# A Greasy Ridge Beside Acidic Groups: Nanobody Design Against a Minor Capsid Protein

How does one small protein surface hold on to a site that is oily in one place and charged in the next? The target is the minor capsid protein of Salinicoccus roseus, perhaps only one domain of it. The site joins a helix, which carries both greasy and polar side chains, to loops with exposed backbone and acidic groups. A binder must cover the grease, satisfy the polar groups and avoid setting negative charge against negative charge.

The binder is a nanobody, a single antibody domain that makes contact mainly through three loops, CDR1 to CDR3. Structures and outcomes alike are computed from modeled complexes; none is measured.

Target sequence: MFVESLVNHINANTDLNVSMNIRTEDSVLLRIAPSSPDPFNMDMQHSKNFSFQILTKHSNQFLAYSWIEQISQLLHGLSYSDIQDDDYNLIVLEETTSPNFVETNSSNQHIYTAIYNAEIIRK

Starting nanobody: QVQLQESGGGLVQAGGSLRLSCAASGSDSIINNMGWYRQAPGKQREFVAISSLYSEYYAGSVKGRFTISRDNAKNTVYLQMNSLEPEDTAVYYCNVVIKQIEYWGQGTQVTVSA

Predicted complex (target, then binder):
């Protein structure tokens, strides 16, 4: 739900085609990562943590990095009201793991990753 | 429909310079990655240079001699090739990546004579 709104925002503001489906070809994957328990804040509002991982892969290592760099730059400059979601507002987005090299797989694709935590609150 | 128009190839003596251009047309989206590859006779196509919106990257064999640049208003990427060596002789291909799909030019011949 909120993750789909995030994917749509990334795809609308980059020249990428981010997918939540694992693919064998050179691609950009967004997948949900384990999140912390929801915090209970001092004003009695309830928020939720949503964590996600970006994985890019390409046979050209510079393209794999440039793809995740583009996403990192977009999310770093994000105005949180720009994410359009019917049920939730984004209140914090943090890059918890900056773009870094993971591995070169058996198909000679170079893989990079970054991890984010989003704090969201119900409208 | 994306179309790539390359220019600037030719014959040059060792130590000389050439500047390649590639204009991309027909894209409705922002083009992040524009670059150059080359293929010498009997060899695999190899990476030369790529320009993203944020950074430039070079193959080790051309670093310090070649400079990639771009004009975003014209959707055009350039490759300035200095200190050319006979080993730089190849067909040079423009490459553009849009929505993770690679588009290729027809290639332009660069020949470096001793």
């Amino acid at each position: 739900m909120f993750v789909e709104s995030l994917v749509n925002h990334i795809n609308a503001n980059t020249d990428l085609n981010v997918s939540m489906n694992i693919r064998t070809e050179d691609s950009v994957l967004l997948r949900i990562a384990p999140s912390s328990p929801d915090p209970f804040n001092m004003d009695m509002q309830h928020s939720k943590n949503f964590s996600f991982q970006i994985l890019t892969k390409h046979s050209n290592q510079f393209l794999a990095y440039s793809w995740i760099e583009q996403i990192s730059q977009l999310l770093h400059g994000l105005s949180y009201s720009d994410i359009q979601d019917d049920d939730y507002n984004l209140i914090v987005l943090e890059e918890t793991t900056s773009p870094n090299f993971v591995e070169t797989n058996s198909s000679n694709q170079h893989i990079y990753t970054a991890i984010y935590n989003a704090e969201i609150i119900r409208k | 429909q994306v179309q790539l128009q390359e220019s600037g190839g030719g014959l040059v003596q060792a130590g000389g310079s050439l500047r390649l251009s590639c204009a991309a047309s027909g894209s409705d989206s922002i083009i992040n990655n524009m670059g150059w590859y080359r293929q010498a006779p009997g060899k695999q196509r190899e990476f030369v240079a790529i320009s993203s919106l944020y950074s430039e990257y070079y193959a080790g064999s051309v670093k310090g001699r070649f400079t990639i640049s771009r004009d975003n208003a014209k959707n055009t990427v350039y490759l300035q090739m200095n200190s050319l060596e006979p080993e730089d002789t190849a067909v040079y291909y423009c490459n553009v990546v849009i929505k993770q799909i690679e588009y290729w030019g027809q290639g332009t011949q660069v020949t470096v004579s001793a």

Numbering runs sequentially along each chain. In the starting model, the nanobody's Tyr54, Ser55 and Tyr57 (CDR2) meet the target's helix around Glu69. Its Asn33, Ile50 and Val97 cover the target's Leu63, and Lys99 and Gln100 (CDR3) reach the loop from Asn11 to Asn17. This design is the first incumbent, the one each mutant must beat.

## Ile31 to Tyr with Asn32 to His

What happens when two neighboring CDR1 residues both become aromatic rings?

Result: The mutant scores about level with the incumbent, which stays. Residue 31 only grazes the target's Asp15 before and after. His32 keeps the backbone hydrogen bond to Asp15 and the packing on Gln70, and adds a hydrogen bond to Gln70. Histidine is polar enough to replace asparagine here, which may be why little changes.

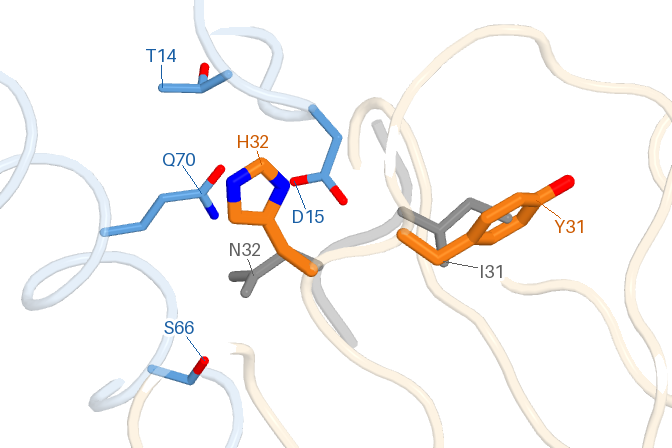
Ile31 to Tyr and Asn32 to His, with the old side chains gray, the new ones orange and the target's Thr14, Asp15, Ser66 and Gln70 blue. Throughout, dashed lines are the polar contacts of just the one model drawn; the text counts only contacts that most of the models share.

## Tyr58 to Arg with Lys99 to Ala

Can the binder trade a CDR2 tyrosine for arginine while trimming a CDR3 lysine to alanine?

Result: This pair is computed to be highly unfavorable, and the incumbent stands. Tyr58 makes only slight contact with the target's Phe62. Lys99 does far more: its side chain hydrogen-bonds to the backbone of Asn11, Thr14 and Leu16, and it packs on Asp15 and Leu16. Alanine has no polar group to replace those bonds, a likely contributor, though the pair leaves the blame unsplit.

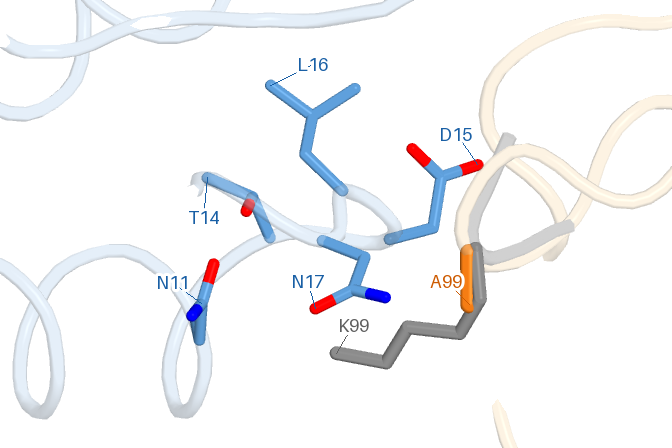
Lys99 to Ala, laid onto the earlier design's pose, near the target's Asn11, Thr14, Asp15, Leu16 and Asn17.

## Ser52 to Phe with Tyr54 to Phe

Would two phenylalanines in CDR2 suit the target's helix?

Result: The mutant scores far below the incumbent, which is kept. Ser52 lightly touches the target's Ser66 and Glu69, while Tyr54 packs on Glu69, Gln70 and Gln73. The model finds no reliable placement for the new pair. These target residues are polar, so extra greasy surface is probably a poor match.

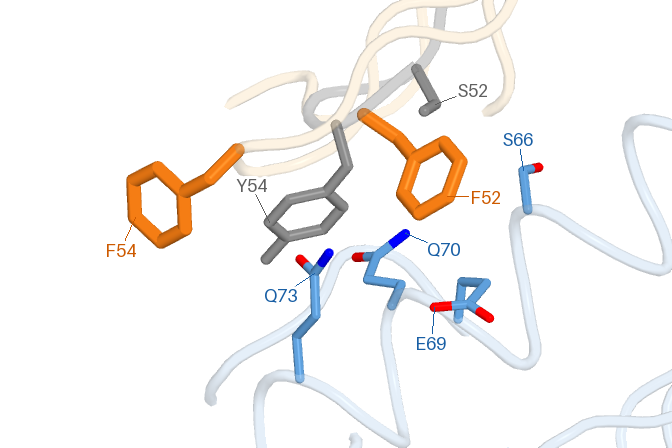
Ser52 to Phe and Tyr54 to Phe, near the target's Ser66, Glu69, Gln70 and Gln73.

## Ser52 to Arg with Tyr57 to Phe

What if position 52 gains a long positive side chain while Tyr57 loses its hydroxyl?

Result: The combination is expected to reduce affinity sharply, so the incumbent holds. Tyr57 packs on the target's Phe62 and Tyr65 and hydrogen-bonds to Glu69. Phenylalanine cannot make that bond, but arginine's bulk at a formerly small position may be equally to blame. The pair alone cannot decide.

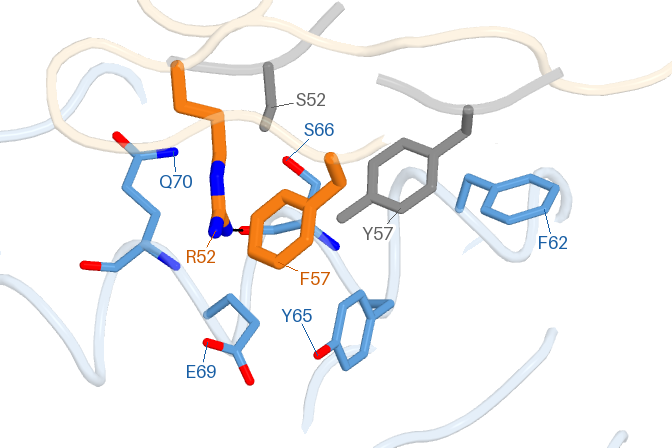
Ser52 to Arg and Tyr57 to Phe, near the target's Phe62, Tyr65, Ser66, Glu69 and Gln70.

## Ile31 to Val with Tyr54 to Arg

Could arginine at position 54 exploit the negative charge of the target's Glu69, alongside a slimmer residue 31?

Result: The prediction is strongly unfavorable, and the incumbent remains. Ile31 has little contact to lose. Tyr54 lays an aromatic ring against Glu69, Gln70 and Gln73, and arginine gives up that ring. An opposite charge apparently does not make up for it, if this mutation is the cause.

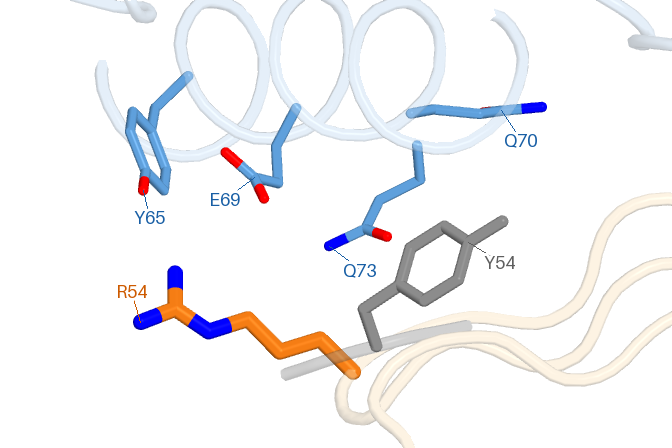
Tyr54 to Arg, near the target's Tyr65, Glu69, Gln70 and Gln73.

## Ser52 to Ile with Tyr57 to Arg

Does a positive charge work better at position 57, with isoleucine at 52?

Result: This mutant scores far below the incumbent, which carries on. Tyr57 covers the target's Phe62 and Tyr65 as well as bonding to Glu69. Arginine could in principle attract the glutamate, but it is a poorer partner for two aromatic rings. Isoleucine 52 may also contribute.

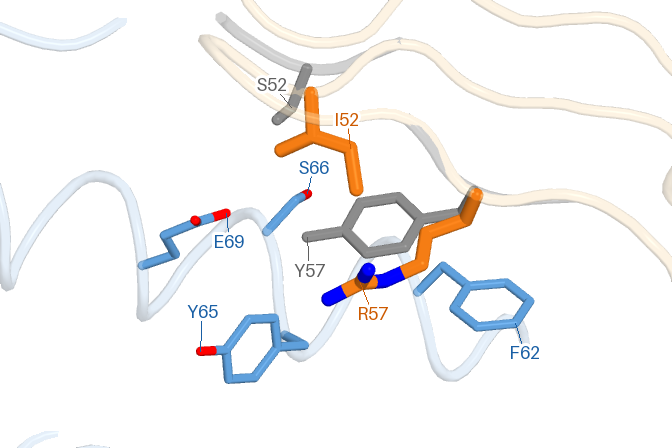
Ser52 to Ile and Tyr57 to Arg, laid onto the earlier design's pose, near the target's Phe62, Tyr65, Ser66 and Glu69.

## Lys99 to Glu with Glu102 to Leu

What follows if CDR3 loses one negative charge at position 102 but gains another at position 99?

Result: A large drop in affinity is predicted, and the incumbent stays. Lys99 sits against the target's Asp15, where glutamate would bring like charge. Glu102 lies near the target's Asp26, an awkward pairing, yet also hydrogen-bonds to His58, which leucine cannot do. The charge reversal at 99 is a plausible cause, not a proven one.

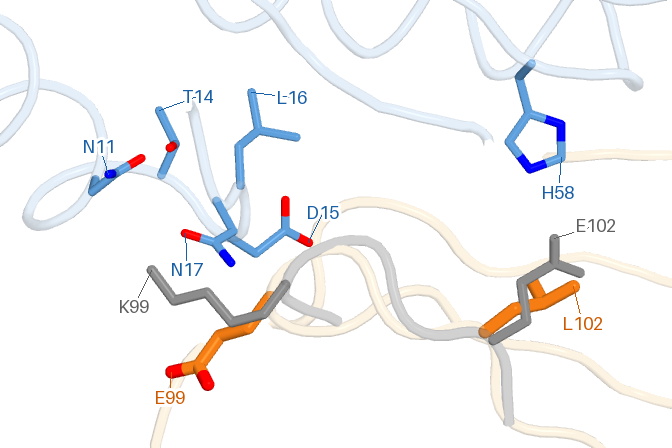
Lys99 to Glu and Glu102 to Leu, laid onto the earlier design's pose, near the target's Asn11, Thr14, Asp15, Leu16, Asn17 and His58.

## Tyr58 to Glu with Glu102 to Leu

Is leucine at 102 more welcome when the partner mutation is in CDR2?

Result: No; the pair is computed to be far worse than the incumbent, which is retained. Tyr58 merely brushes the target's Phe62, and a charged glutamate suits that greasy ring poorly. Leucine again forfeits the hydrogen bond to His58. Either change could matter.

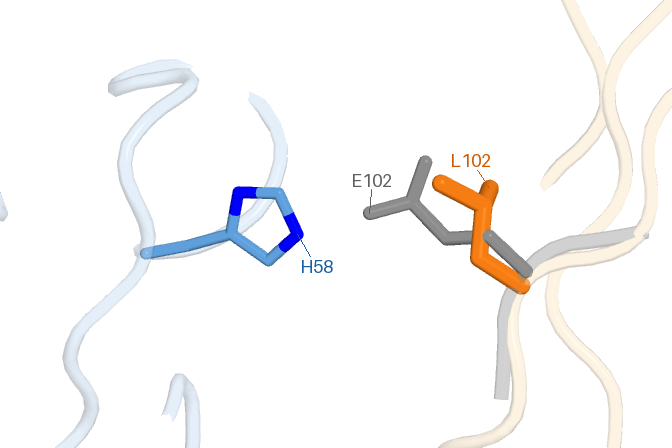
Glu102 to Leu, laid onto the earlier design's pose, near the target's His58.

## Ser52 to Gly with Tyr57 to Lys

Can lysine stand in for Tyr57 if position 52 shrinks to glycine?

Result: The mutant is expected to bind much more weakly, leaving the incumbent in place. Lysine is positive, as the target's Glu69 might like, but it has no ring to set against Phe62 and Tyr65. Ser52 had only light contacts, so the loss at 57 seems the likelier problem.

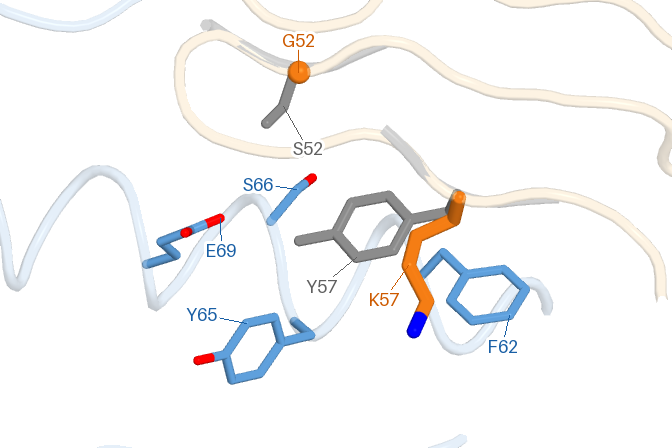
Ser52 to Gly and Tyr57 to Lys, laid onto the earlier design's pose, near the target's Phe62, Tyr65, Ser66 and Glu69.

## Ile50 to Val with Tyr54 to Phe

Will two conservative CDR2 mutations pass unnoticed?

Result: They do not: the mutant scores far below the incumbent, which persists. Ile50 packs on the target's Leu63, and valine offers less greasy surface there. Phe54 keeps a ring but lacks tyrosine's polar hydroxyl beside Glu69, Gln70 and Gln73. So large a fall is more than these contacts readily explain.

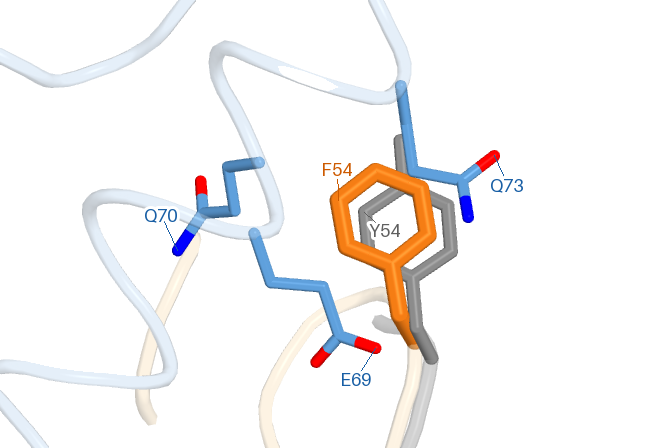
Tyr54 to Phe, near the target's Glu69, Gln70 and Gln73.

## Ile31 to His

What does histidine do alone at CDR1 position 31?

Result: This single mutation is computed to be severely unfavorable, and the incumbent remains. Ile31 hardly meets the target's Asp15, so the contacts do not explain the size of the loss. Tyrosine was tolerated here beside His32, which shows that a ring as such is not excluded.

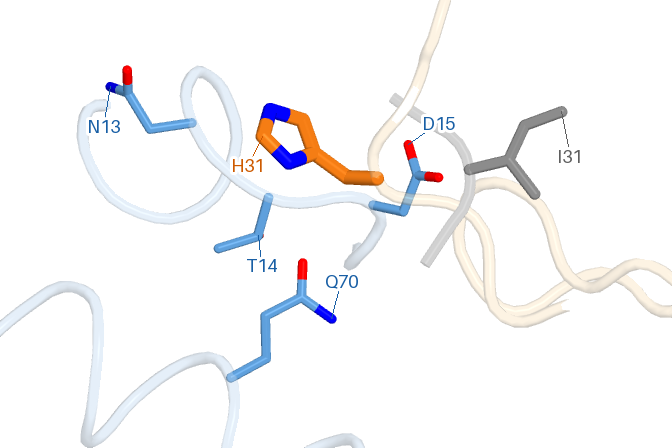
Ile31 to His, near the target's Asn13, Thr14, Asp15 and Gln70.

## Ile30 to Leu with Tyr57 to Pro

Can proline occupy position 57 while Ile30 becomes its close relative leucine?

Result: Affinity is again expected to fall steeply, and the incumbent is unchanged. Ile30 makes only faint contact with the target's Asp15. Proline has no aromatic ring for Phe62 and Tyr65 and no side-chain hydrogen bond for Glu69, which makes it the likelier culprit of the two.

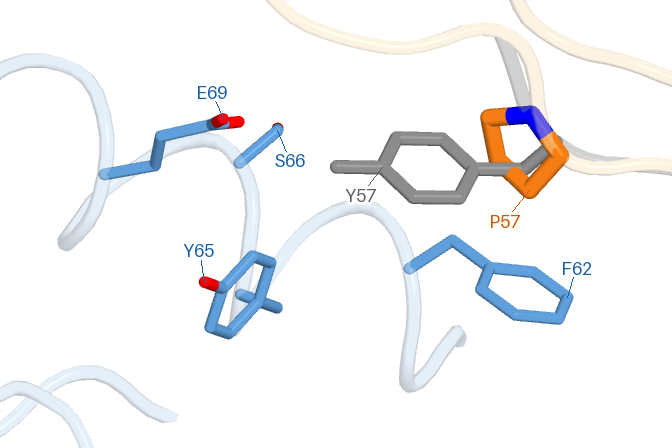
Tyr57 to Pro, laid onto the earlier design's pose, near the target's Phe62, Tyr65, Ser66 and Glu69.

## Tyr54 to Arg with Lys99 to Phe

How does the interface respond when CDR2 gains a positive charge and CDR3 gives one up?

Result: Poorly: the mutant scores far below the incumbent, which goes forward. Arg54 lacks the ring that packs on the target's Glu69, Gln70 and Gln73. Phe99 cannot hydrogen-bond through its side chain to the loop backbone as Lys99 does. Both losses are plausible causes.

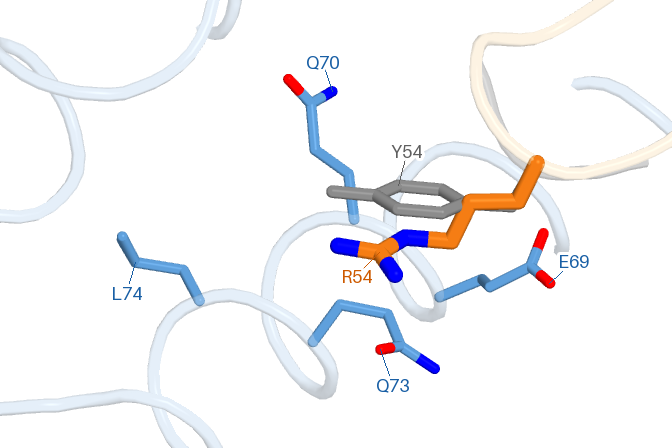
Tyr54 to Arg, laid onto the earlier design's pose, near the target's Glu69, Gln70, Gln73 and Leu74.

## Tyr57 to Phe

What is Tyr57's hydroxyl worth when nothing else changes?

Result: Removing it is computed to be favorable, and this mutant becomes the incumbent. Phe57 still packs on the target's Phe62 and Tyr65 but drops the hydrogen bond to Glu69. Elsewhere, Asn32 gains a hydrogen bond to Gln70, while Tyr54 no longer packs on that residue. A greasier ring may simply suit its aromatic neighbors. The earlier failure with Arg52 now points to the arginine.

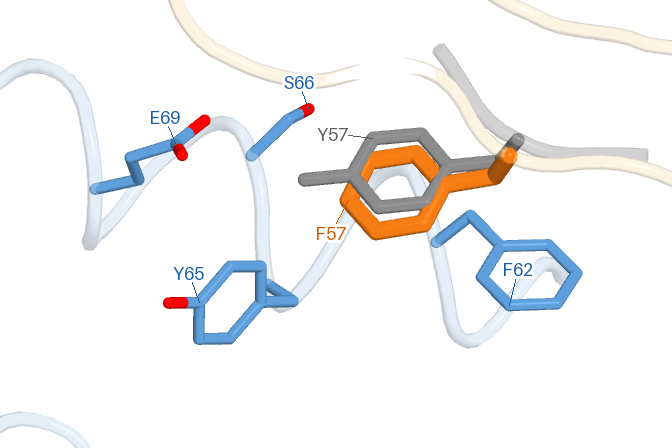
Tyr57 to Phe, near the target's Phe62, Tyr65, Ser66 and Glu69.

## Phe57 to Tyr with Lys99 to Phe

If tyrosine returns at 57, can phenylalanine replace Lys99?

Result: The prediction is far worse, so the incumbent with Phe57 stays. This mutant equals the starting design plus Phe99, and the starting design itself trails by much less. Most of the fall therefore points to Phe99, which has no polar group for the backbone of the target's Asn11, Thr14 and Leu16.

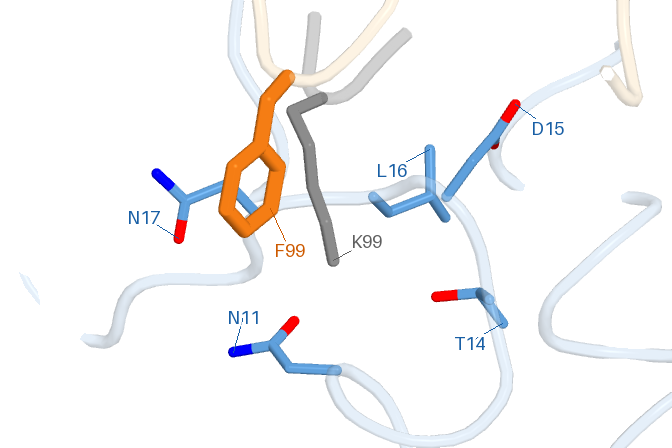
Lys99 to Phe, laid onto the earlier design's pose, near the target's Asn11, Thr14, Asp15, Leu16 and Asn17.

## Tyr54 to Gly with Ser55 to Lys

Could a lysine at 55 pair with the target's Glu69 while residue 54 is stripped to glycine?

Result: The mutant scores far below the incumbent, which is kept. Tyr54 packs on Glu69 and Gln73, and glycine has no side chain to do so. Ser55 already hydrogen-bonds to Glu69. Lysine's opposite charge looks attractive on paper, but does not rescue the pair.

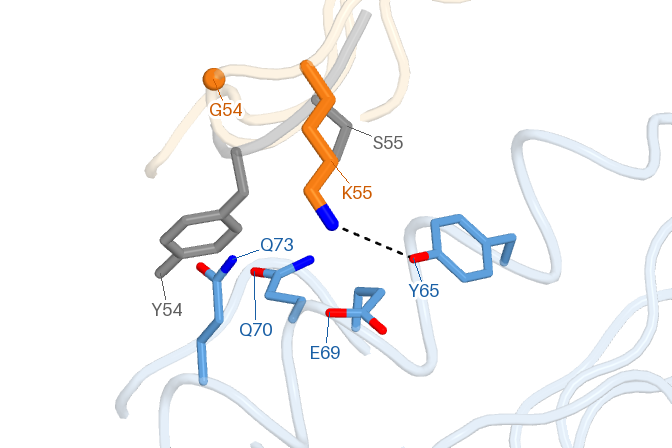
Tyr54 to Gly and Ser55 to Lys, near the target's Tyr65, Glu69, Gln70 and Gln73.

## Asn33 to Thr

Is another small polar residue good enough at CDR1 position 33?

Result: It is expected to reduce affinity greatly, and the incumbent endures. Asn33 packs on the target's Leu63 and hydrogen-bonds to Ser66. Threonine is also polar but lacks asparagine's amide group, which may be what this spot needs.

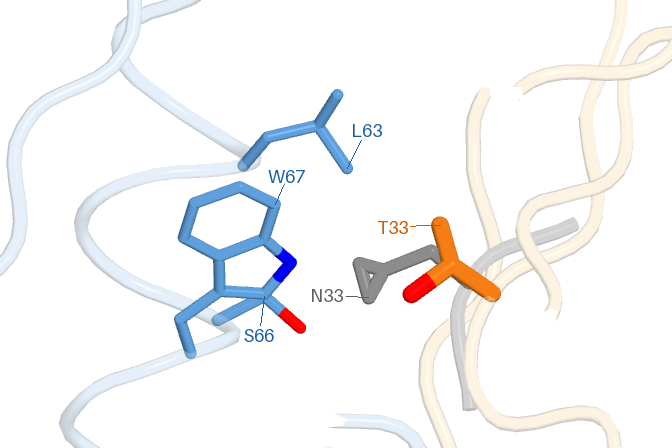
Asn33 to Thr, near the target's Leu63, Ser66 and Trp67.

## Asp28 to Ile with Lys99 to Arg

What if CDR1 swaps an acid for a greasy residue while position 99 keeps its positive charge in a new form?

Result: The pair scores above the incumbent and replaces it. Residue 28 has no steady target contact either way. Arg99 still bonds to the backbone of the target's Asn11 and Leu16, though no longer Thr14, and stays against Asp15. Ile30 now packs on Asn13, Thr14 and Asp15, while Gln100 loses Val28. Retained positive charge fits the site, but the credit cannot be divided.

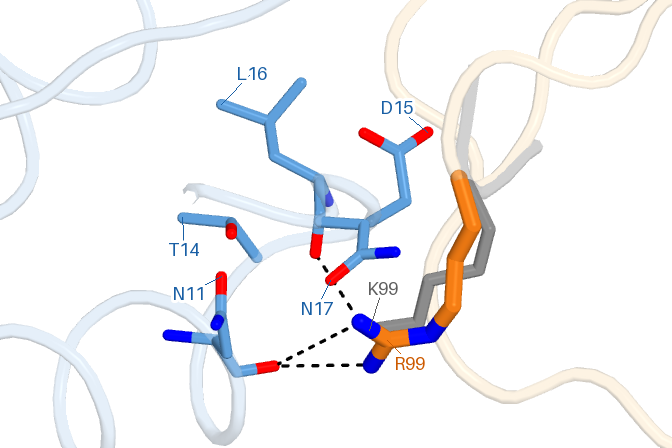
Lys99 to Arg, near the target's Asn11, Thr14, Asp15, Leu16 and Asn17.

## Ser29 to Arg with Glu102 to Asp

Can two mutations at the margin of the interface matter?

Result: They are computed to be favorable together, and this mutant becomes the incumbent. Arg29 has no steady target contact, nor did Ser29. Glu102 only grazed His58 by this stage, and Asp102 does not touch the target steadily. The contacts leave the gain unexplained.

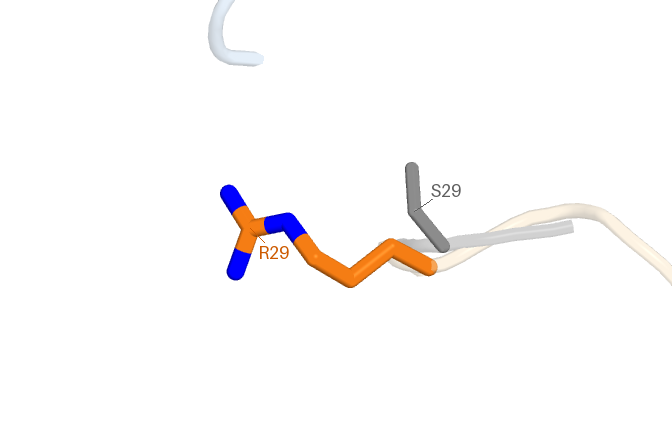
Ser29 to Arg, with no target residue close enough to be drawn.

## The final design

The last incumbent is the overall best, predicted to be far better than the starting design, with moderate confidence in its interface. It carries Ile28, Arg29, Phe57, Arg99 and Asp102.

Final nanobody: QVQLQESGGGLVQAGGSLRLSCAASGSIRIINNMGWYRQAPGKQREFVAISSLYSEFYAGSVKGRFTISRDNAKNTVYLQMNSLEPEDTAVYYCNVVIRQIDYWGQGTQVTVSA

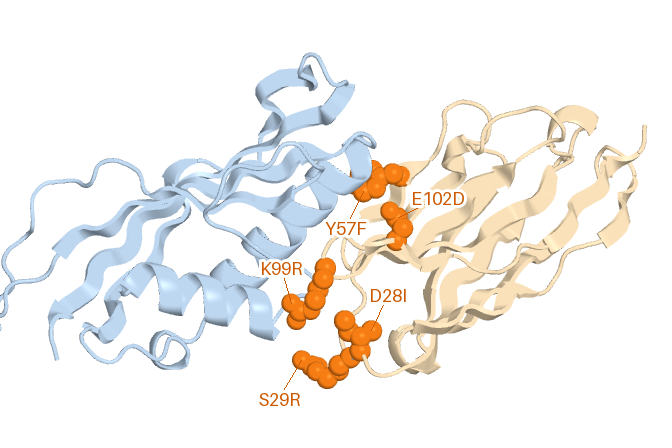
The whole final complex, target pale blue and binder pale orange, with side chains that differ from the start as orange spheres.

## What this target wants from a binder

The predictions favor an aromatic ring at 57, over the target's Phe62 and Tyr65. Phenylalanine beats tyrosine there; arginine, lysine and proline appear only in failing pairs. Position 99 favors a long, positive side chain that reaches loop backbone beside Asp15. Phenylalanine is the clearest misfit, while alanine and glutamate also fail, in company.

Keep Asn33 for Leu63 and Ser66, and Tyr54 for the polar helix face, though every replacement at 54 was tested with a partner. At 52, small serine is the safe choice, and arginine looks harmful. Avoid histidine alone at 31, for reasons the contacts do not reveal. Leucine at 102 appears only in failing pairs, whereas aspartate is accepted beside Arg29.

In short, the predictions favor a greasy ring over the target's greasy ridge, positive charge by Asp15, and caution even with conservative changes.